# Substitutions in a nanobody designed against a bacterial AAA family ATPase

Target, a bacterial AAA family ATPase: MVVFFGMIASGKSTLGEAWAEQHRAPYYNTDRVRKELAGLRPTDRRAEAAEQGIYAAGFTEKTYCTLLERAAADFSRGEEMVVLDGSYGRREDREAVRRMAALAGARCVFVLCTCREQEVRRRLALRARDPRSVFDGRWEIYLRQREGFELPDAAESADSLCLDTEQEVGVLLVGLGTEVGL

Starting nanobody, numbered sequentially: QVQLVESGGGSVQAGGSLRLSCAASGSISSFKILAWFRQAPGKGREGVAVIGGIPLYYDAVKGRFTISQDNAKNTLYLQMNSLKPEDTAMYYCAADAKSGIVRLGFDDDDYDYWGQGTQVTVSS

Predicted complex (target, then binder):
Amino acid sequence: MVVFFGMIASGKSTLGEAWAEQHRAPYYNTDRVRKELAGLRPTDRRAEAAEQGIYAAGFTEKTYCTLLERAAADFSRGEEMVVLDGSYGRREDREAVRRMAALAGARCVFVLCTCREQEVRRRLALRARDPRSVFDGRWEIYLRQREGFELPDAAESADSLCLDTEQEVGVLLVGLGTEVGL
Amino acid sequence: QVQLVESGGGSVQAGGSLRLSCAASGSISSFKILAWFRQAPGKGREGVAVIGGIPLYYDAVKGRFTISQDNAKNTLYLQMNSLKPEDTAMYYCAADAKSGIVRLGFDDDDYDYWGQGTQVTVSS
């Protein structure tokens, strides 16, 4: 199990999708799963989705549970790796992934994606102009995440990595492969 | 060889503030990740704050401490506000996981370069 996590516009989706494609692994993104559960299109804007409450805490729990159920099913079918992509800013949500992976006999690796705040702001501005983007993101969401983001503790350092997504994706994929042991 | 030298430690009463500085002998902008650690008497060394693109903090100091760097002055900072007696420790700066990928940056085994530390003492 490889989990790409971090704040909005941290580069987790770009890196997570590239990693999953390279390894031919199933990939699940929390933002897309929220929209699927609500019957929305991936391109529907966050304001439209907010009217249906899909970003509320209870719907967030359902979304994370759905990702875990899909990952568990994939491991039961013999998949060697599953990639998850979400904020995972709460330590409890990361622990839930660890428990599911342990039950499936799978190793967990958590990849904290970071970049400078001015780069987050730049990325959010570019995404707002791109109609092909499925990413719903605003600067005030970033600030709220930063306020509540629970940094992994010392017990998590054994299975968690931190990287700077302002570096070249290809360089990061090679470095991540080395750290994971691939 | 990179050398890191901390300064700005001292004694302060609870609720007070201190600003720690870490001067580097090499260019601080060449490091992929920078951190502050602390060690209280009789305890293991623990991470406090990490900066490798965006600052990250341990829960115990979140909202009170701010990590920053000034590349022009070649210095890493830790602004410590609302200090508590529990913050009493030797504070260390650390630099450079050469890959730019670390095991979160809160494990002291991830860092190649260390300062000698500066003492912070917070009295009740």
């Amino acid at each position: 199990m490889v989990v790409f996590f971090g704040m909005i516009a941290s580069g987790k989706s770009t890196l997570g999708e590239a990693w999953a494609e390279q390894h031919r692994a199933p990939y699940y993104n929390t933002d897309r799963v929220r929209k699927e559960l609500a019957g929305l299109r991936p391109t529907d804007r966050r304001a439209e989705a907010a009217e249906q409450g899909i970003y509320a805490a209870g719907f967030t729990e359902k979304t994370y549970c759905t990702l875990l159920e899909r990952a568990a099913a994939d491991f039961s079918r013999g998949e060697e790796m599953v990639v998850l992509d979400g904020s995972y800013g709460r330590r409890e949500d990361r622990e839930a992934v660890r428990r599911m992976a342990a039950l499936a006999g799978a190793r967990c690796v958590f990849v904290l994606c970071t970049c400078r705040e001015q780069e987050v702001r730049r990325r959010l501005a570019l995404r707002a102009r791109d109609p092909r983007s499925v990413f719903d993101g605003r600067w005030e969401i970033y600030l709220r995440q930063r306020e509540g983001f629970e940094l992994p503790d010392a017990a998590e350092s054994a299975d968690s990595l931190c990287l700077d997504t302002e570096q070249e994706v290809g360089v990061l994929l090679v470095g991540l492969g080395t750290e994971v042991g691939l | 060889q990179v050398q890191l030298v901390e300064s700005g430690g001292g004694s302060v009463q609870a609720g007070g503030s201190l600003r720690l500085s870490c001067a580097a002998s090499g260019s601080i902008s060449s490091f992929k990740i920078l951190a502050w650690f602390r060690q209280a008497p009789g305890k293991g060394r623990e991470g406090v704050a990490v900066i490798g693109g965006i600052p990250l903090y341990y829960d115990a100091v979140k909202g009170r401490f701010t990590i920053s760097q000034d590349n022009a002055k070649n210095t890493l900072y830790l602004q410590m506000n609302s200090l508590k007696p529990e913050d009493t420790a030797m504070y260390y700066c650390a630099a450079d996981a050469k890959s730019g990928i670390v095991r979160l940056g809160f494990d002291d085994d991830d860092y190649d370069y260390w300062g000698q530390g500066t003492q912070v003492t917070v009295s009740s």

All structures and binding changes described here are computational predictions, not measurements.

## Glycine 53 to tryptophan, leucine 104 to histidine

This mutant scores below the starting design. Originally, Gly53 (CDR2) and Leu104 (CDR3) form backbone hydrogen bonds with target Arg116 and Ser160, respectively, and Leu104 rests against target Leu112 and Pro152. The mutant cannot be placed reliably, so contacts cannot explain the result.

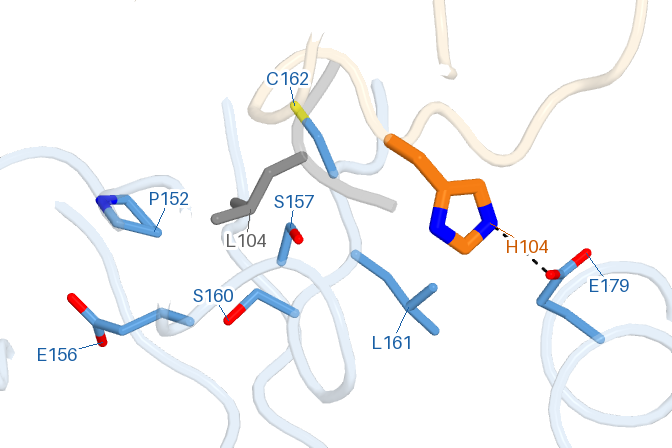
Leucine 104 to histidine near target Pro152 and Ser160, with the old side chain gray, the new orange and target residues blue. Here and below, any dashes link polar atoms that lie close in one sampled model; the text follows the consensus of the predictions, so the two can differ.

## Tyrosine 58 to tryptophan

Computed binding goes up, and this mutant becomes the working design. Tyr58 in CDR2 has no stable contact, whereas Trp58 lies against target Leu151 and hydrogen-bonds to the target's Pro152 backbone. The larger indole probably supplies both nonpolar surface and a well-placed donor.

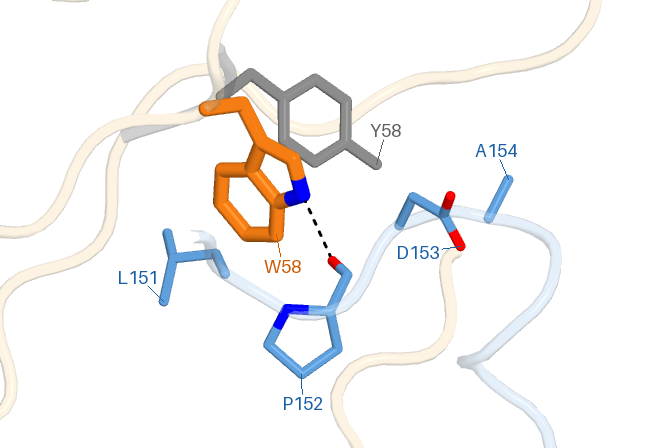
Tyrosine 58 to tryptophan beside target Leu151 and Pro152.

## Glycine 52 to valine, isoleucine 54 to tyrosine

Predicted affinity increases greatly, and both CDR2 substitutions are kept. Position 52 trades a backbone hydrogen bond to target Thr114 for packing against Thr114 and Cys162, plausibly filling space that glycine leaves empty. Position 54 keeps target Glu117 and gains Arg146, but loses other contacts, including a backbone bond with Cys115. The individual contributions cannot be separated.

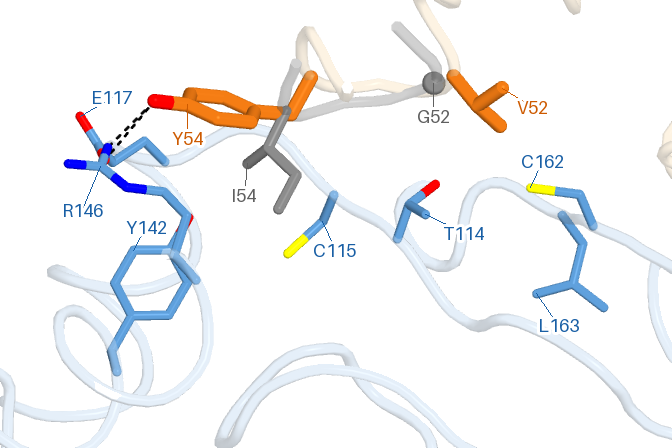
Glycine 52 to valine and isoleucine 54 to tyrosine, with target Thr114, Glu117, Arg146 and Cys162.

## Glycine 100 to leucine, phenylalanine 106 to asparagine

This CDR3 mutant is inferior to the working design by the score. Leu100 meets target Gln167 and Val171 but lacks glycine's backbone bond to Gln167. Phe106 covers target Asp153 and Ala154, whereas the smaller Asn106 only grazes Ala154. Either loss could be responsible.

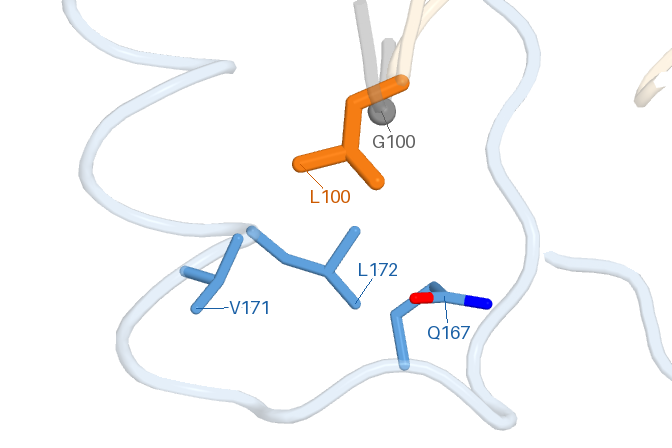
Glycine 100 to leucine near target Gln167 and Val171.

## Tryptophan 58 to tyrosine

The reversion is predicted to impair binding. Tyr58 still reaches target Leu151 but makes no hydrogen bond to Pro152, suggesting that aromatic contact alone does not replace tryptophan.

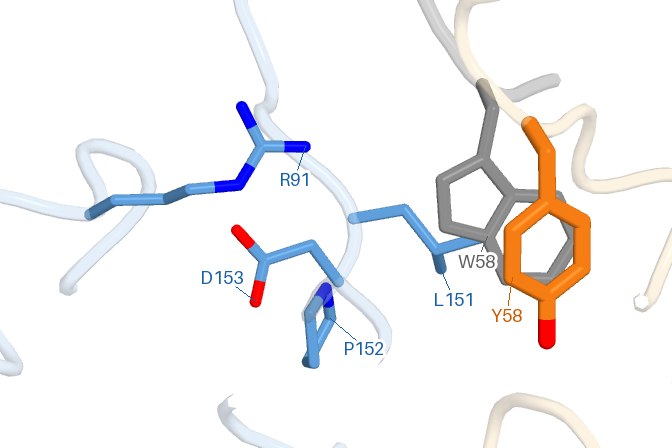
Tryptophan 58 to tyrosine beside target Leu151 and Pro152.

## Tryptophan 58 to tyrosine, phenylalanine 106 to asparagine

Computed binding goes down. Tyr58 holds neither target Leu151 nor Pro152, and Asn106 leaves target Asp153 and Ala154 for a marginal contact with Ser157. Because Tyr58 is unfavorable alone, the cost of Asn106 remains uncertain.

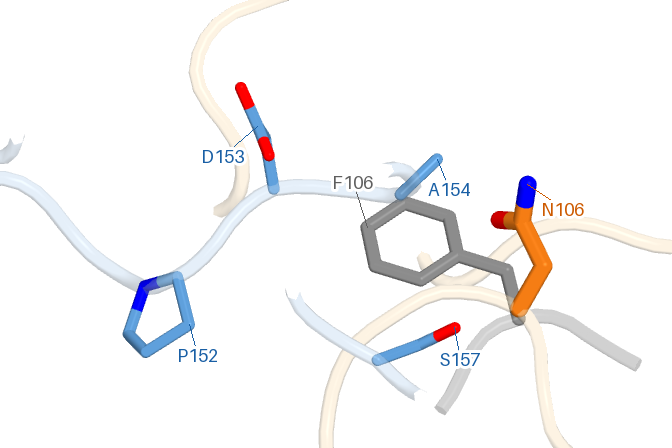
Phenylalanine 106 to asparagine near target Asp153, Ala154 and Ser157.

## Isoleucine 101 to proline

This mutant scores above the working design and replaces it. Both residues occupy the same patch of target Leu161, Leu163, Gly175, Leu176 and Glu179, so proline may help by stiffening CDR3. Nearby, the backbone bond to target Gln167 passes from binder Gly100 to Ser99.

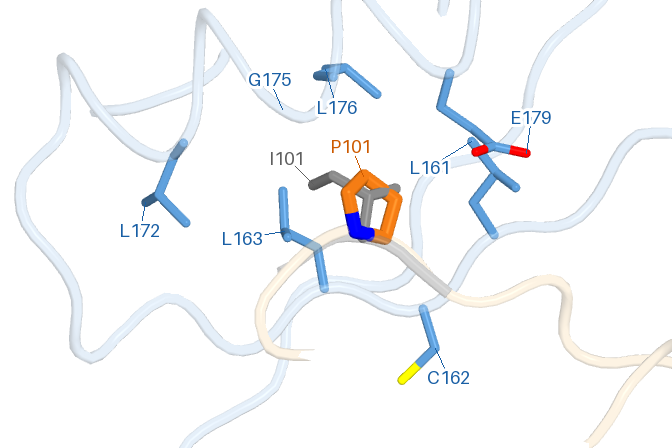
Isoleucine 101 to proline among target Leu161, Leu163 and Leu176.

## Tryptophan 58 to arginine

Predicted affinity decreases. Arg58 gives up target Leu151 and Pro152, merely brushing Ala154, and the nanobody shifts. A flexible, charged chain appears to be a poor substitute for the flat indole.

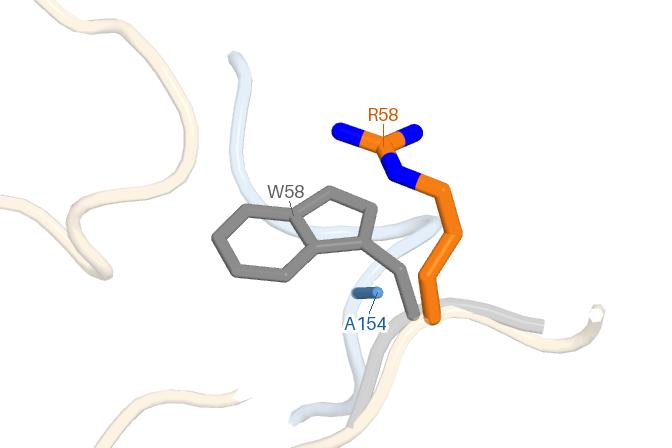
Tryptophan 58 to arginine near target Ala154, with the old binder overlaid on the new pose.

## Valine 50 to glycine, tyrosine 54 to phenylalanine

Computed binding goes down sharply. Gly50 in CDR2 loses valine's contact with target Leu151. Tyr54, which by now lies against target Met7 and Cys115, gives way to a ring touching Met7, Glu117 and Arg146. Lost packing at Leu151 is a plausible cause, although the missing hydroxyl may also matter.

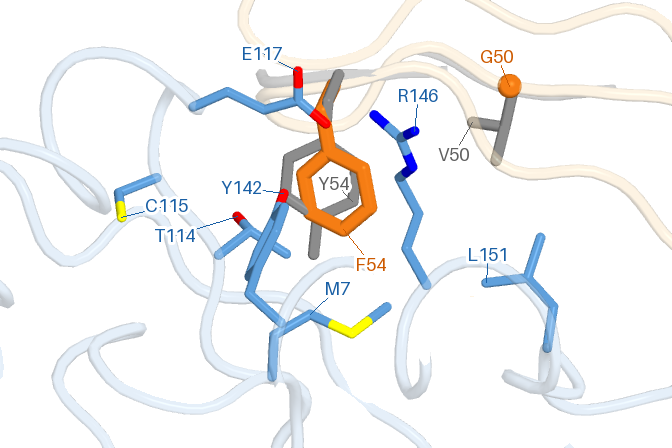
Valine 50 to glycine and tyrosine 54 to phenylalanine, with target Met7, Glu117, Arg146 and Leu151.

## Leucine 56 to proline

The mutant scores far below the working design. Leu56 in CDR2 sits against target Phe149 and Leu151; Pro56 has no lasting contact, and the pose changes. Proline probably removes hydrophobic packing and may also distort the loop.

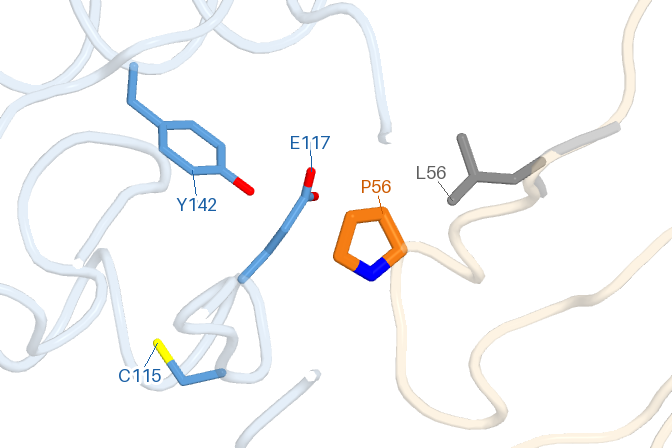
Leucine 56 to proline with target Cys115, Glu117 and Tyr142, the old binder overlaid on the new pose.

## Leucine 56 to glutamate

This substitution is predicted to impair binding severely. Glu56 still touches target Phe149 and Leu151, so the likely problem is chemical: a carboxylate sheds water at a nonpolar surface without gaining a compensating charge.

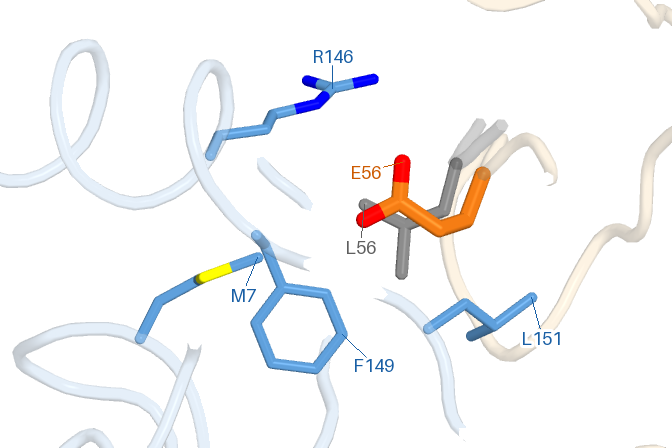
Leucine 56 to glutamate beside target Phe149 and Leu151.

## Tryptophan 58 to glycine

By the score, this mutant is inferior. Without a side chain, position 58 loses target Leu151 and Pro152 and only skims Ala154. The nanobody moves, and its Tyr54 takes up the vacated contacts, apparently without fully compensating.

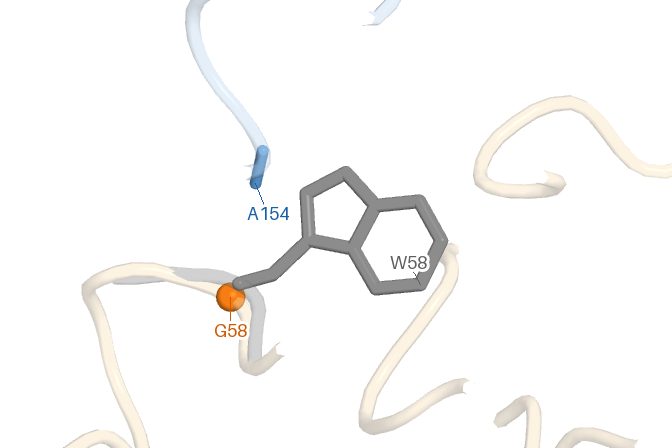
Tryptophan 58 to glycine near target Ala154, with the old binder overlaid on the new pose.

## Glycine 100 to arginine, proline 101 to asparagine

Predicted affinity decreases markedly. Gly100 lightly touches target Cys162 and Leu163, while Arg100 finds no stable partner. Asn101 hydrogen-bonds to the target's Gly175 backbone but loses Leu161, Leu176 and Glu179. A polar amide probably suits this leucine-rich patch poorly, though its effect is not isolated.

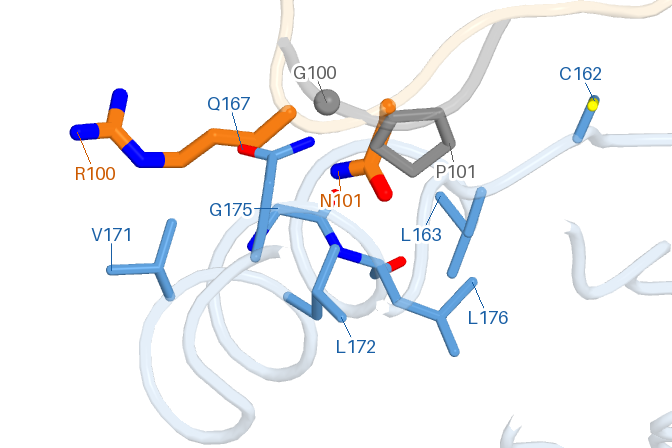
Glycine 100 to arginine and proline 101 to asparagine near target Leu163, Gly175 and Leu176.

## Isoleucine 33 to leucine

Computed binding is essentially unchanged, and Ile33 stays. This CDR1 residue scarcely reaches target Cys162, and leucine makes no persistent contact, consistent with a peripheral position.

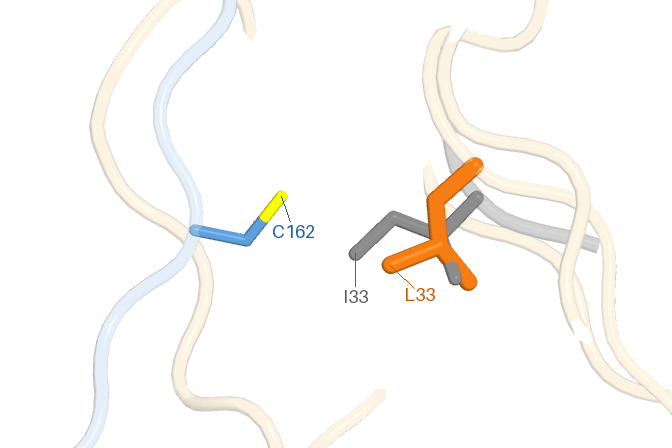
Isoleucine 33 to leucine near target Cys162.

## Proline 101 to arginine

Computed binding goes down steeply. Arg101 retains only target Glu179, abandoning Leu161, Leu163, Gly175 and Leu176, and binder Leu104 loses its backbone bond with target Ser160. A nearby opposite charge seems unable to offset these losses.

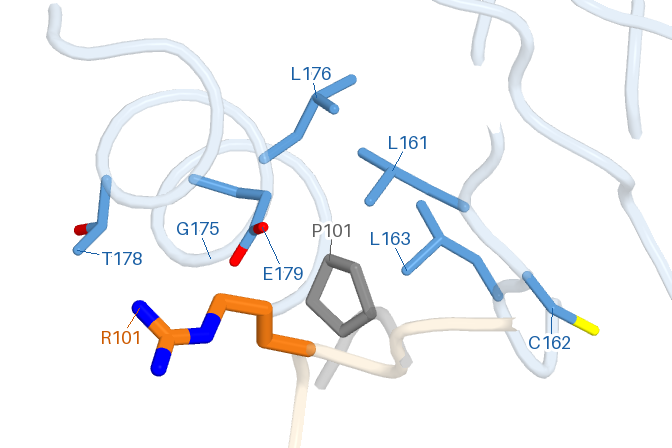
Proline 101 to arginine with target Leu161, Leu163 and Glu179.

## Valine 52 to methionine

The mutant scores below the working design. Met52 keeps target Cys162 but exchanges packing against Thr114 for a backbone hydrogen bond, and the nanobody repositions. Compact, branched valine may fit this space better than a long chain.

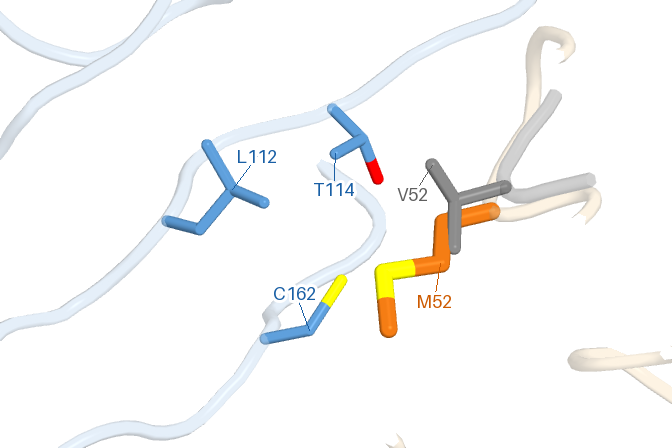
Valine 52 to methionine beside target Thr114 and Cys162.

## Tryptophan 58 to leucine, proline 101 to phenylalanine

Predicted affinity decreases greatly. In a shifted pose, Leu58 loses target Leu151 and Pro152, while Phe101 loses target Leu161 and Leu176. Hydrophobicity without matching shape seems insufficient, although the cost cannot be divided between the substitutions.

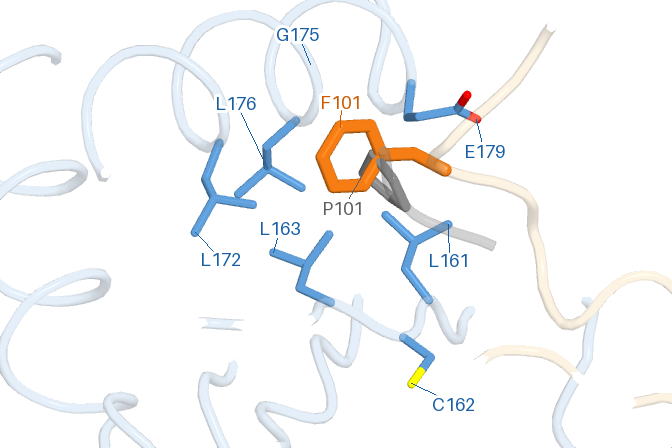
Proline 101 to phenylalanine with target Leu161, Leu163 and Leu176.

## The design carrying Val52, Tyr54, Trp58 and Pro101

The best design scores far above the start. It combines glycine 52 to valine, isoleucine 54 to tyrosine, tyrosine 58 to tryptophan and isoleucine 101 to proline.

Final sequence: QVQLVESGGGSVQAGGSLRLSCAASGSISSFKILAWFRQAPGKGREGVAVIVGYPLYWDAVKGRFTISQDNAKNTLYLQMNSLKPEDTAMYYCAADAKSGPVRLGFDDDDYDYWGQGTQVTVSS

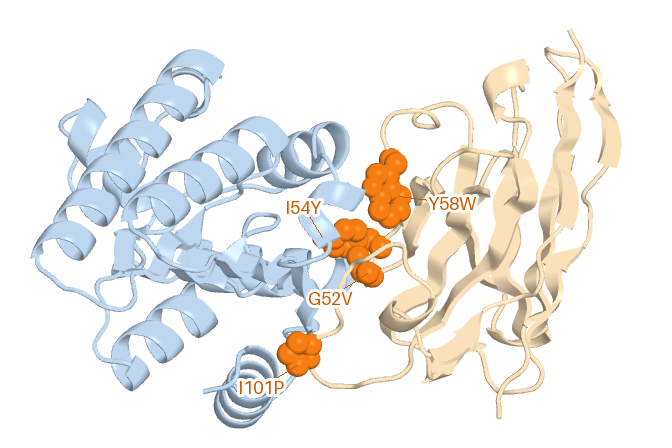
The final complex, with the target pale blue, the binder pale orange and substituted side chains as orange spheres.

The predictions favor an interface carried by CDR2 and CDR3. In CDR2, nonpolar Val50, Leu56 and Trp58 gather around target Leu151, with tryptophan also bonding to the target's Pro152 backbone. Compact Val52 and aromatic Tyr54 are favored as a pair.

In CDR3, the predictions favor small, rigid Pro101 against target Leu161, Leu163 and Leu176. Binder Val102 and Leu104 pair with the target backbone at Cys162 and Ser160. Hydrophobic Leu104 and Phe106 appear worth retaining, though each is changed only in double mutants. Salt bridges from binder Lys32 and Asp59 to target Asp164 and Arg91, respectively, remain untested.

The predictions disfavor glutamate or proline at binder position 56, methionine at 52, arginine at 101 and every tested replacement of Trp58. In general, they favor close-fitting, uncharged side chains on both hydrophobic patches.